Biochemist: A tyrosine sits amid the helical part of this site, on an ANTAR domain-containing protein from Mycobacteriaceae.

The target's sequence is: MFTASNPLDSVSATVTFGGHLVGVALAPRVVEMTEAELAEEIVVIAALARRQSMAAQHVVVAGYMAELGHDCVAVRSLLEDQVGLPSPASVLAARAALFAERYAEEVD

The starting minibinder, 74 residues long, is: SPPSEDALARGLRRYIRAAAGGTAPEEEEDEEVREIFREFEEFLERLEERERREGNEEFAEDVREMREMVRLLL

Structure prediction before any mutation:
């Protein structure tokens, strides 16, 4: 199970290892949002949770390729660039960029 | 690059498409991909057994899910 949350922890989404959405958790403060704003937030956070599951799949596949004797730098490049399976570091960077862009305004 | 890298990359792209939307398998037969995926399925079996033995039940179930999808592509 892989869970992502927005910075306020008002919206969380949980997906399976394969990326299927299994749950959404909403904190009471979501009543301050319009229905459209909440729907968009859920979609965004669910997509982030799915990227986290893909990063977990990346680790499993990378472990297999390491067992076969492949170089770890080459493996990461192959999985990210040729397969489209982001690494954990890549997902963390994407999360940071998403949060900086989407949540630029401070919440006091 | 070694032939196993290229075949694995081709097979993994099929896997990701199937997982994301249930995309139909590609038409061309690719025996190299099939052979590599048989070996990958065996690796996942060993990993699942090890993780379950170590008490990591949730991760063992994750590995089993991946193994089932790989089997569908064989």
């Amino acid at each position: 199970m892989f869970t992502a949350s927005n910075p306020l922890d008002s919206v969380s989404a949980t997906v399976t290892f394969g990326g299927h959405l299994v749950g959404v958790a909403l904190a009471p403060r979501v009543v301050e949002m319009t229905e459209a704003e909440l729907a968009e937030e859920i979609v965004v956070i669910a997509a982030l949770a799915r990227r986290q599951s893909m990063a977990a799949q990346h680790v499993v596949v990378a472990g297999y390729m390491a067992e076969l004797g492949h170089d770890c730098v080459a493996v990461r490049s192959l999985l990210e660039d040729q397969v489209g399976l982001p690494s954990p570091a890549s997902v963390l960077a994407a999360r940071a960029a998403l949060f900086a862009e989407r949540y630029a305004e401070e919440v006091d | 690059s070694p032939p196993s890298e290229d075949a694995l990359a081709r097979g993994l792209r099929r896997y990701i498409r199937a997982a994301a939307g249930g995309t139909a398998p590609e038409e061309e037969e690719d025996e190299e991909v099939r052979e590599i995926f048989r070996e990958f399925e065996e690796f996942l079996e060993r990993l699942e057994e090890r993780e379950r033995r170590e008490g990591n039940e949730e991760f063992a179930e994750d590995v089993r899910e991946m193994r089932e999808m790989v089997r569908l592509l064989l």

How do they meet?

Structural biologist: That is the target's Tyr64, and the binder's second helix lies against it and nearby Glu67. The first helix covers target Val61, Met65 and Val83, while the third reaches target Phe17 and Val60. All the structures and binding outcomes here are predictions, with no experimental measurements behind them.

Biochemist: What happens when the binder gets Leu12Arg + Met66Lys?

Structural biologist: Predicted affinity decreases sharply. Leu12, on the first helix, normally touches target Val61 and Val83, and Met66, on the third, touches target Phe17 and Val60. The mutant has no reliable placement, plausibly because both changes bring charge into greasy patches.

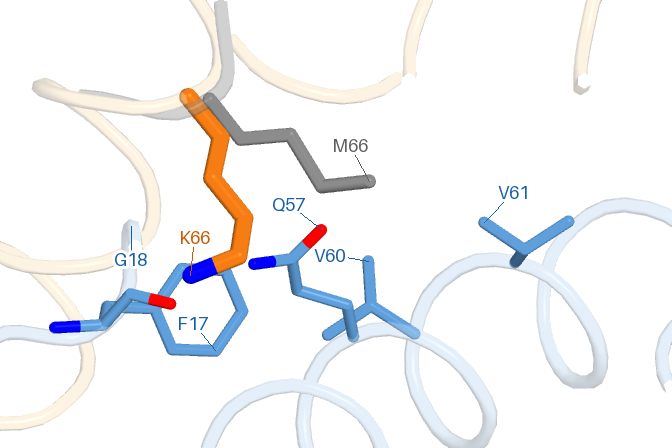
Met66Lys, overlaid on the earlier design's pose, with the old side chain gray, the new one orange, and target residues including Phe17 and Val60 blue. Here and below, any dashes link polar atoms that lie close in one sampled model; the text counts only contacts that most of the models share.

Biochemist: And Leu12Met + Glu65Leu?

Structural biologist: This mutant is much less likely to bind, by the model, and its position is uncertain. Methionine is nonpolar but more flexible than leucine, and a leucine side chain cannot reproduce the hydrogen bond from third-helix Glu65 to the backbone of target Gly18. Either change could be responsible.

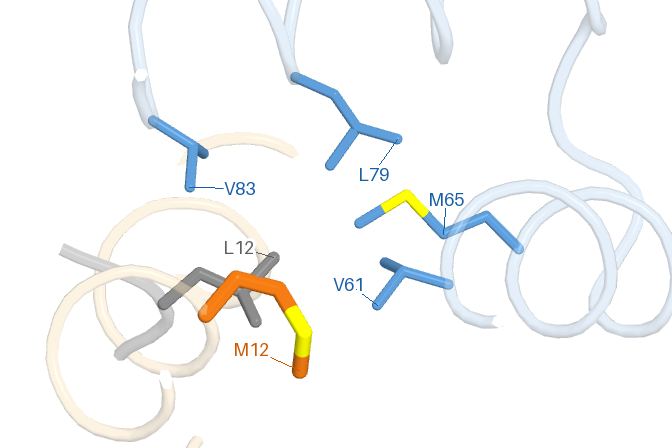
Leu12Met beside target Val61, Met65 and Val83.

Biochemist: On the second helix, what about Glu39Ala + Phe43Ser?

Structural biologist: The pair is computed to be highly unfavorable. Glu39 only grazes target Tyr64, whereas Phe43 rests across target Gly63, Tyr64 and Glu67. No convincing complex emerges, and I suspect serine is too small to replace that ring.

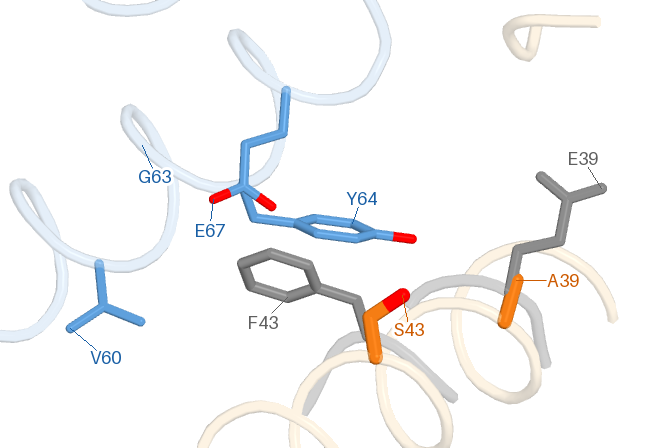
Glu39Ala + Phe43Ser near target Gly63, Tyr64 and Glu67.

Biochemist: And Glu39Ser + Phe43Tyr, at the same positions?

Structural biologist: That is predicted to boost binding, and it becomes the running best. Ser39 hydrogen-bonds to target Tyr64, while Tyr43 keeps the old ring's contacts. Binder Glu5 and Arg13 gain packing against target Leu78 and Gln82, respectively. Binder Pro2 leaves target His70, and hydrogen bonds from the binder's Phe40 backbone and Glu65 disappear. A short hydroxyl side chain near a preserved ring seems to suit this spot, though neither change is isolated.

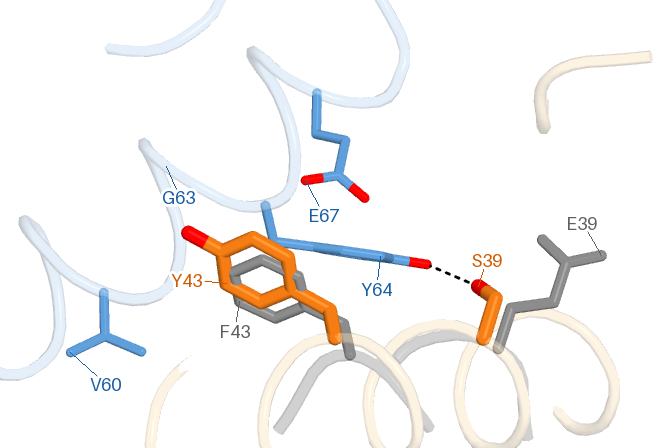
Glu39Ser + Phe43Tyr near target Gly63, Tyr64 and Glu67.

Biochemist: With those carried forward, what does Ser39Thr + Leu47Glu do?

Structural biologist: It is predicted to be roughly neutral, so the running best stands. Threonine also has a hydroxyl and keeps the hydrogen bond to target Tyr64. Farther along the second helix, Leu47 just brushes target Val60 and glutamate finds no lasting partner, suggesting there is little to lose there.

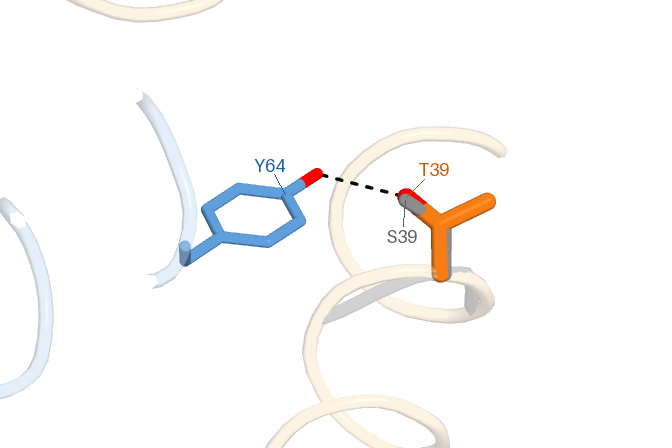
Ser39Thr next to target Tyr64.

Biochemist: How does Tyr15Leu + Asp62Ala fare?

Structural biologist: Predicted affinity decreases. First-helix Tyr15 has a faint contact with target Gln57 that leucine lacks. On the third helix, Asp62 lies against target Phe17, while alanine meets target Phe2 instead. Binder Arg13 also stops packing against target Gln82, and new contacts from binder Phe40 and Glu65 apparently don't compensate.

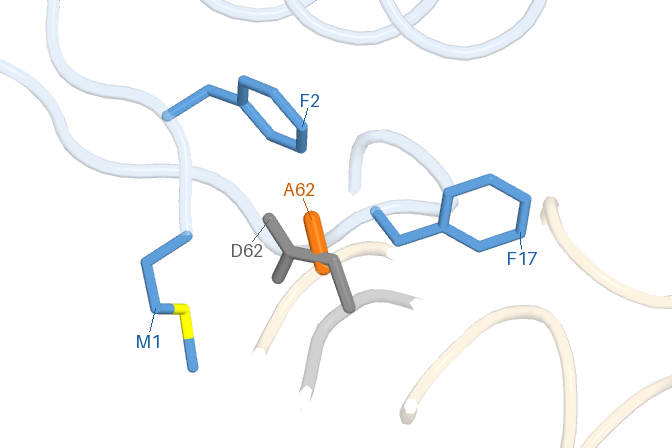
Asp62Ala with target Met1, Phe2 and Phe17.

Biochemist: What about Glu58Val + Met66Arg, both on the third helix?

Structural biologist: Together they are predicted to be strongly deleterious. Position 58 skims target Met1 either way. Arg66 keeps methionine's contact with target Phe17 but loses Val60, and the binder's first helix sheds contacts with target His20, Leu78 and Gln82. As with lysine, charge at position 66 may be poorly tolerated.

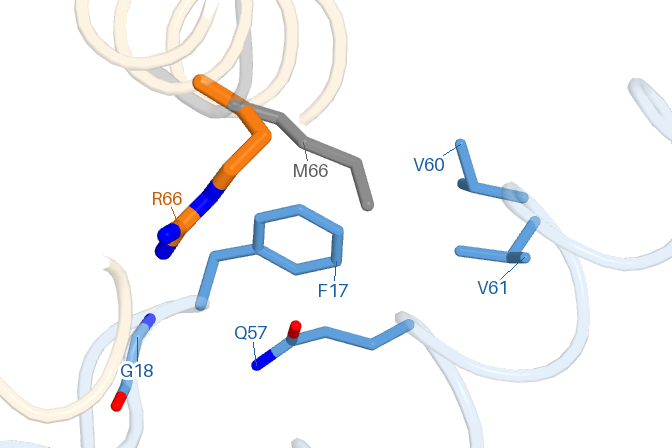
Met66Arg among target Phe17, Gln57 and Val60.

Biochemist: And Arg13Met + Glu58Ile?

Structural biologist: By the model, this mutant is less likely to bind. First-helix Arg13 hydrogen-bonds to the backbone of target Gln82 and leans on both Gln82 and Val83. Methionine, with no side-chain donor, keeps only the Val83 contact, and Ile58 loses the light touch on target Met1. The missing hydrogen bond may be the cost, although the third helix gains others.

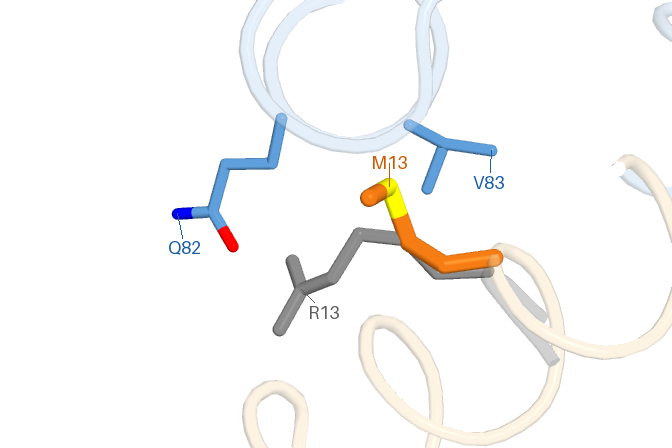
Arg13Met alongside target Gln82 and Val83.

Biochemist: What comes of Glu5Lys + Tyr43Asp?

Structural biologist: A large decrease in predicted affinity. In the running best, Glu5, early in the first helix, touches target Leu78, and Tyr43 covers target Gly63, Tyr64 and Glu67. The mutant cannot be placed with confidence. Aspartate removes the ring and might repel that target glutamate, though the charge reversal at position 5 could contribute.

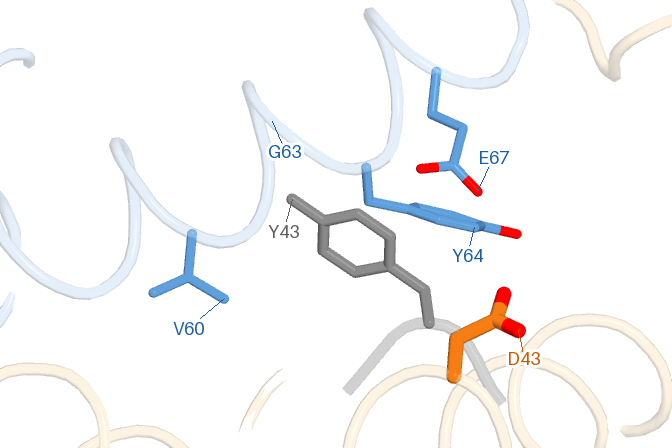
Tyr43Asp, overlaid on the earlier design's pose, near target Gly63, Tyr64 and Glu67.

Biochemist: How about Leu12Gln + Arg13Val?

Structural biologist: These are computed to be very unfavorable, leaving no dependable bound arrangement. Glutamine puts a polar amide where leucine meets target Val61 and Val83, and valine cannot supply arginine's hydrogen bond to target Gln82. Both losses could matter.

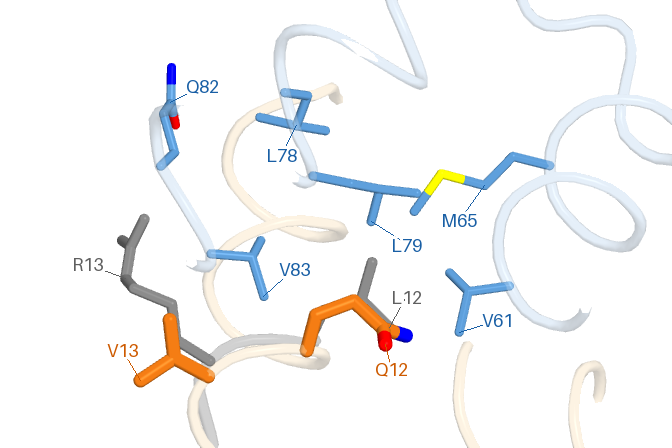
Leu12Gln + Arg13Val with target Val61, Gln82 and Val83.

Biochemist: What does Glu5Asp + Phe40Tyr give?

Structural biologist: It is predicted to diminish binding. Position 5 trades packing against target Leu78 for a hydrogen bond to target His70. Second-helix Phe40 touches target Tyr64, and tyrosine adds target Val60 and Val61. Binder Ile36 loses its backbone hydrogen bond to target Tyr64, while binder Asp62 gains a bond to target Met1. These mixed contacts don't clearly explain the result.

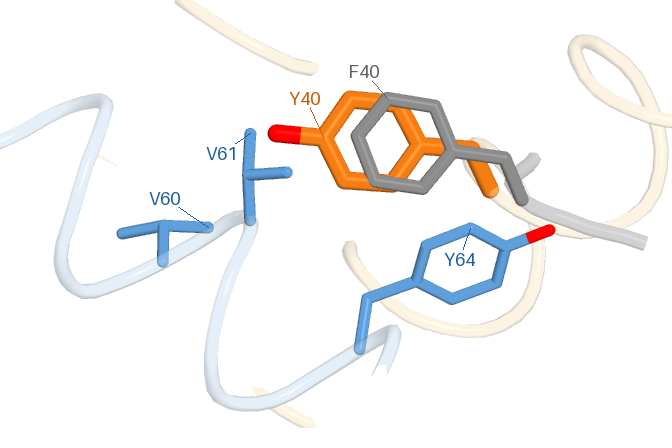
Phe40Tyr beside target Val60, Val61 and Tyr64.

Biochemist: And Ser39Val + Arg46Lys?

Structural biologist: Predicted affinity decreases steeply. Valine touches target Tyr64 but lacks serine's hydrogen bond, although the binder's Phe40 backbone picks one up. Second-helix Arg46 forms a salt bridge with target Glu67, whereas lysine makes no stable contact. Positive charge alone seems insufficient, perhaps because arginine's reach and broad tip matter.

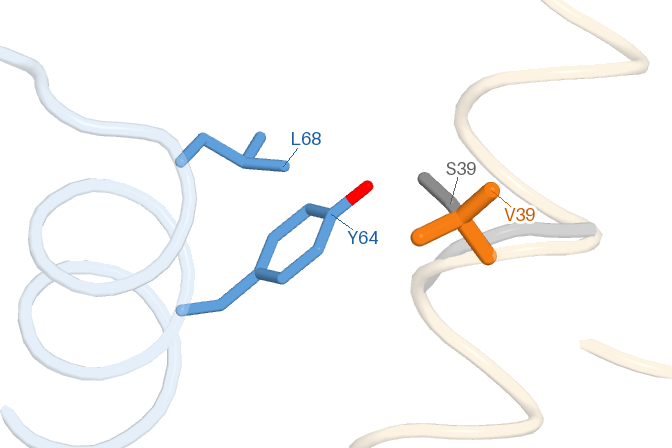
Ser39Val near target Tyr64 and Leu68.

Biochemist: What about Ser39Glu + Asp62Glu?

Structural biologist: That mutant is far less likely to bind, by the model. Restoring Glu39 reduces the hydrogen bond with target Tyr64 to a glancing touch. Glu62 keeps target Phe17 and adds Phe2. Other contacts appear too, but binder Glu5 and Leu8 lose their packing against target Leu78 and His70, respectively. The losses presumably outweigh the gains.

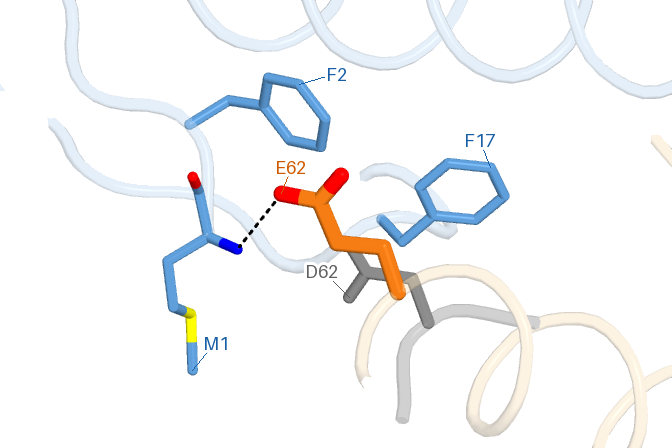
Asp62Glu with target Met1, Phe2 and Phe17.

Biochemist: How does Tyr15Gln + Asp62Ile compare?

Structural biologist: It is predicted to be severely deleterious, with no well-defined complex. Tyr15 only brushes target Gln57, and Asp62 rests against target Phe17, a seemingly reasonable neighbor for isoleucine. The contacts don't account for so large an effect.

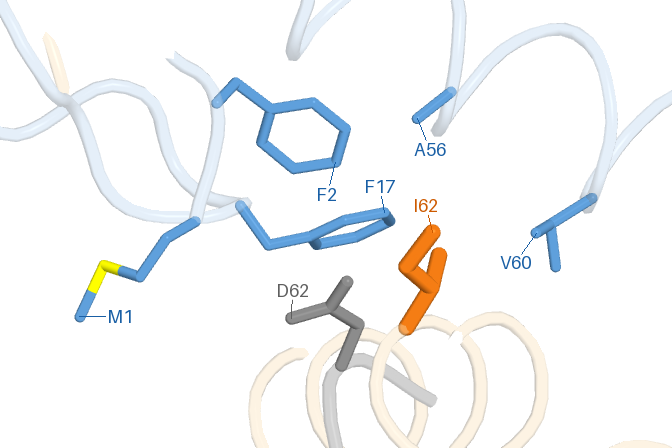
Asp62Ile among target Phe2, Phe17 and Val60.

Biochemist: And Phe40Trp + Leu44Tyr, on the second helix?

Structural biologist: The combination is computed to be strongly unfavorable. Phe40 sits against target Tyr64, and Leu44 just reaches target Val60. Enlarging both may crowd the target's helix or the binder's own core, but without a trustworthy placement that remains a guess.

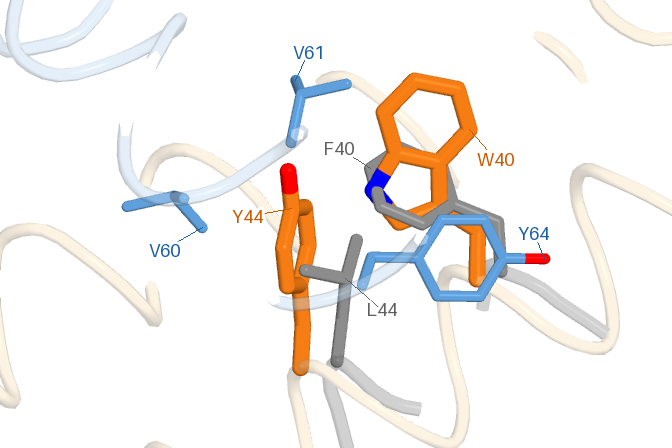
Phe40Trp + Leu44Tyr beside target Val60, Val61 and Tyr64.

Biochemist: What happens with Phe40Val + Arg46Asn?

Structural biologist: They are predicted to diminish binding greatly, and the binding geometry is unresolved. Valine removes the ring that meets target Tyr64, while short, neutral asparagine cannot form the salt bridge to target Glu67. The second helix probably loses both holds at once.

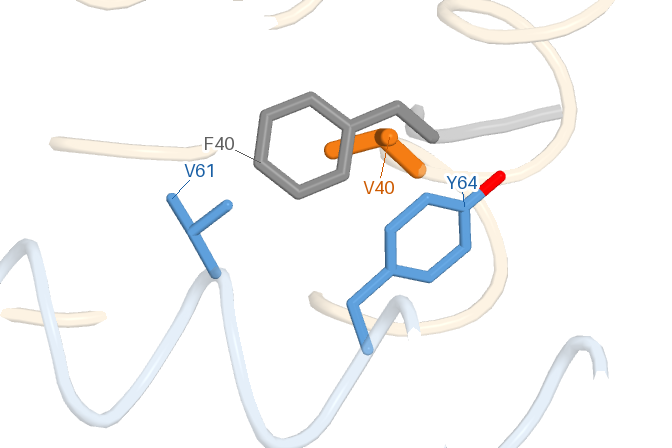
Phe40Val near target Val61 and Tyr64.

Biochemist: And Ala9Ser + Tyr43Leu?

Structural biologist: Binding becomes much less likely, by the model, with no credible docked structure. First-helix Ala9 lightly touches target Leu78, Gln82 and Val83, and serine adds polarity there. Leucine is hydrophobic but lacks the flat face that Tyr43 lays over target Gly63, Tyr64 and Glu67. That fits a preference for a ring, though each replacement comes with another change.

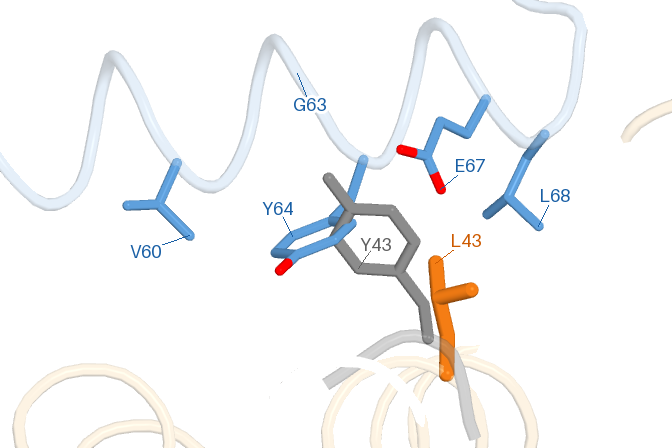
Tyr43Leu near target Gly63, Tyr64 and Glu67.

Biochemist: What about Glu5Leu + Leu12Phe?

Structural biologist: Predicted affinity increases, making this the running best. Leu5 keeps target Leu78 and adds His70. Phe12 retains target Val61 and Val83 and extends to Tyr64 and Met65. The binder's Pro3 backbone gains a hydrogen bond to target His70, and binder Leu8 and Phe40 now meet target Met65 and Val61, respectively. Together the changes appear to cover the nonpolar surface more fully.

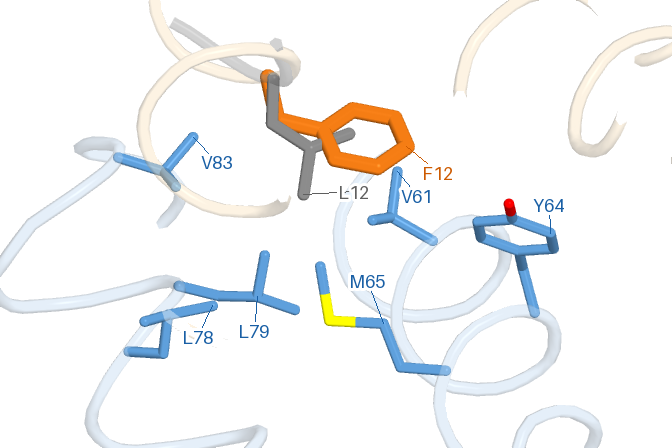
Leu12Phe among target Val61, Tyr64, Met65 and Val83.

Biochemist: Which design comes out best overall?

Structural biologist: The one carrying Glu5Leu + Leu12Phe + Glu39Ser + Phe43Tyr. By the model, it is far more likely to bind than the starting design, and its interface is predicted with confidence.

Its sequence is: SPPSLDALARGFRRYIRAAAGGTAPEEEEDEEVREIFRSFEEYLERLEERERREGNEEFAEDVREMREMVRLLL

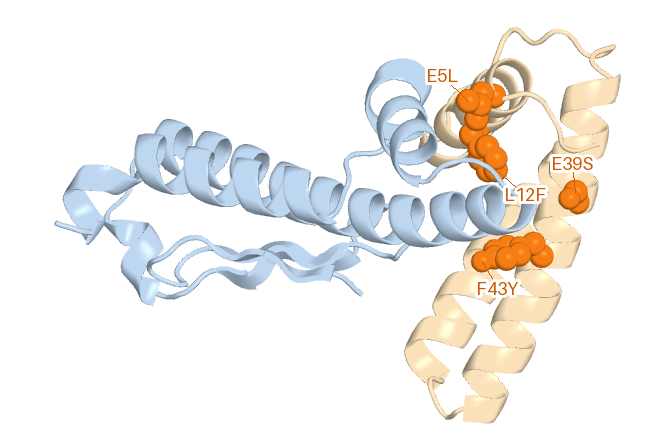
The whole final complex, with the target pale blue, the binder pale orange, and side chains that differ from the start as orange spheres.

Biochemist: So what does this target want from a binder?

Structural biologist: The predictions favor nonpolar coverage with a few well-placed polar groups, though paired changes make each assignment an inference. On the binder's first helix, that means leucine at 5 against target His70 and Leu78, phenylalanine at 12 over the patch around target Val61 and Val83, and arginine at 13 for the backbone of target Gln82.

On the second helix, they favor surrounding target Tyr64 with a small hydroxyl side chain at 39, phenylalanine at 40 and an aromatic ring at 43, with arginine at 46 bridging to target Glu67. On the third, they favor keeping Asp62 and Met66 against target Phe17.

The predictions argue against charged or strongly polar side chains at binder position 12, positive charge at 66, resizing Phe40, removing the ring at 43, and replacing Arg13 or Arg46. Even a conservative swap, such as lysine for Arg46, can give up a modelled contact.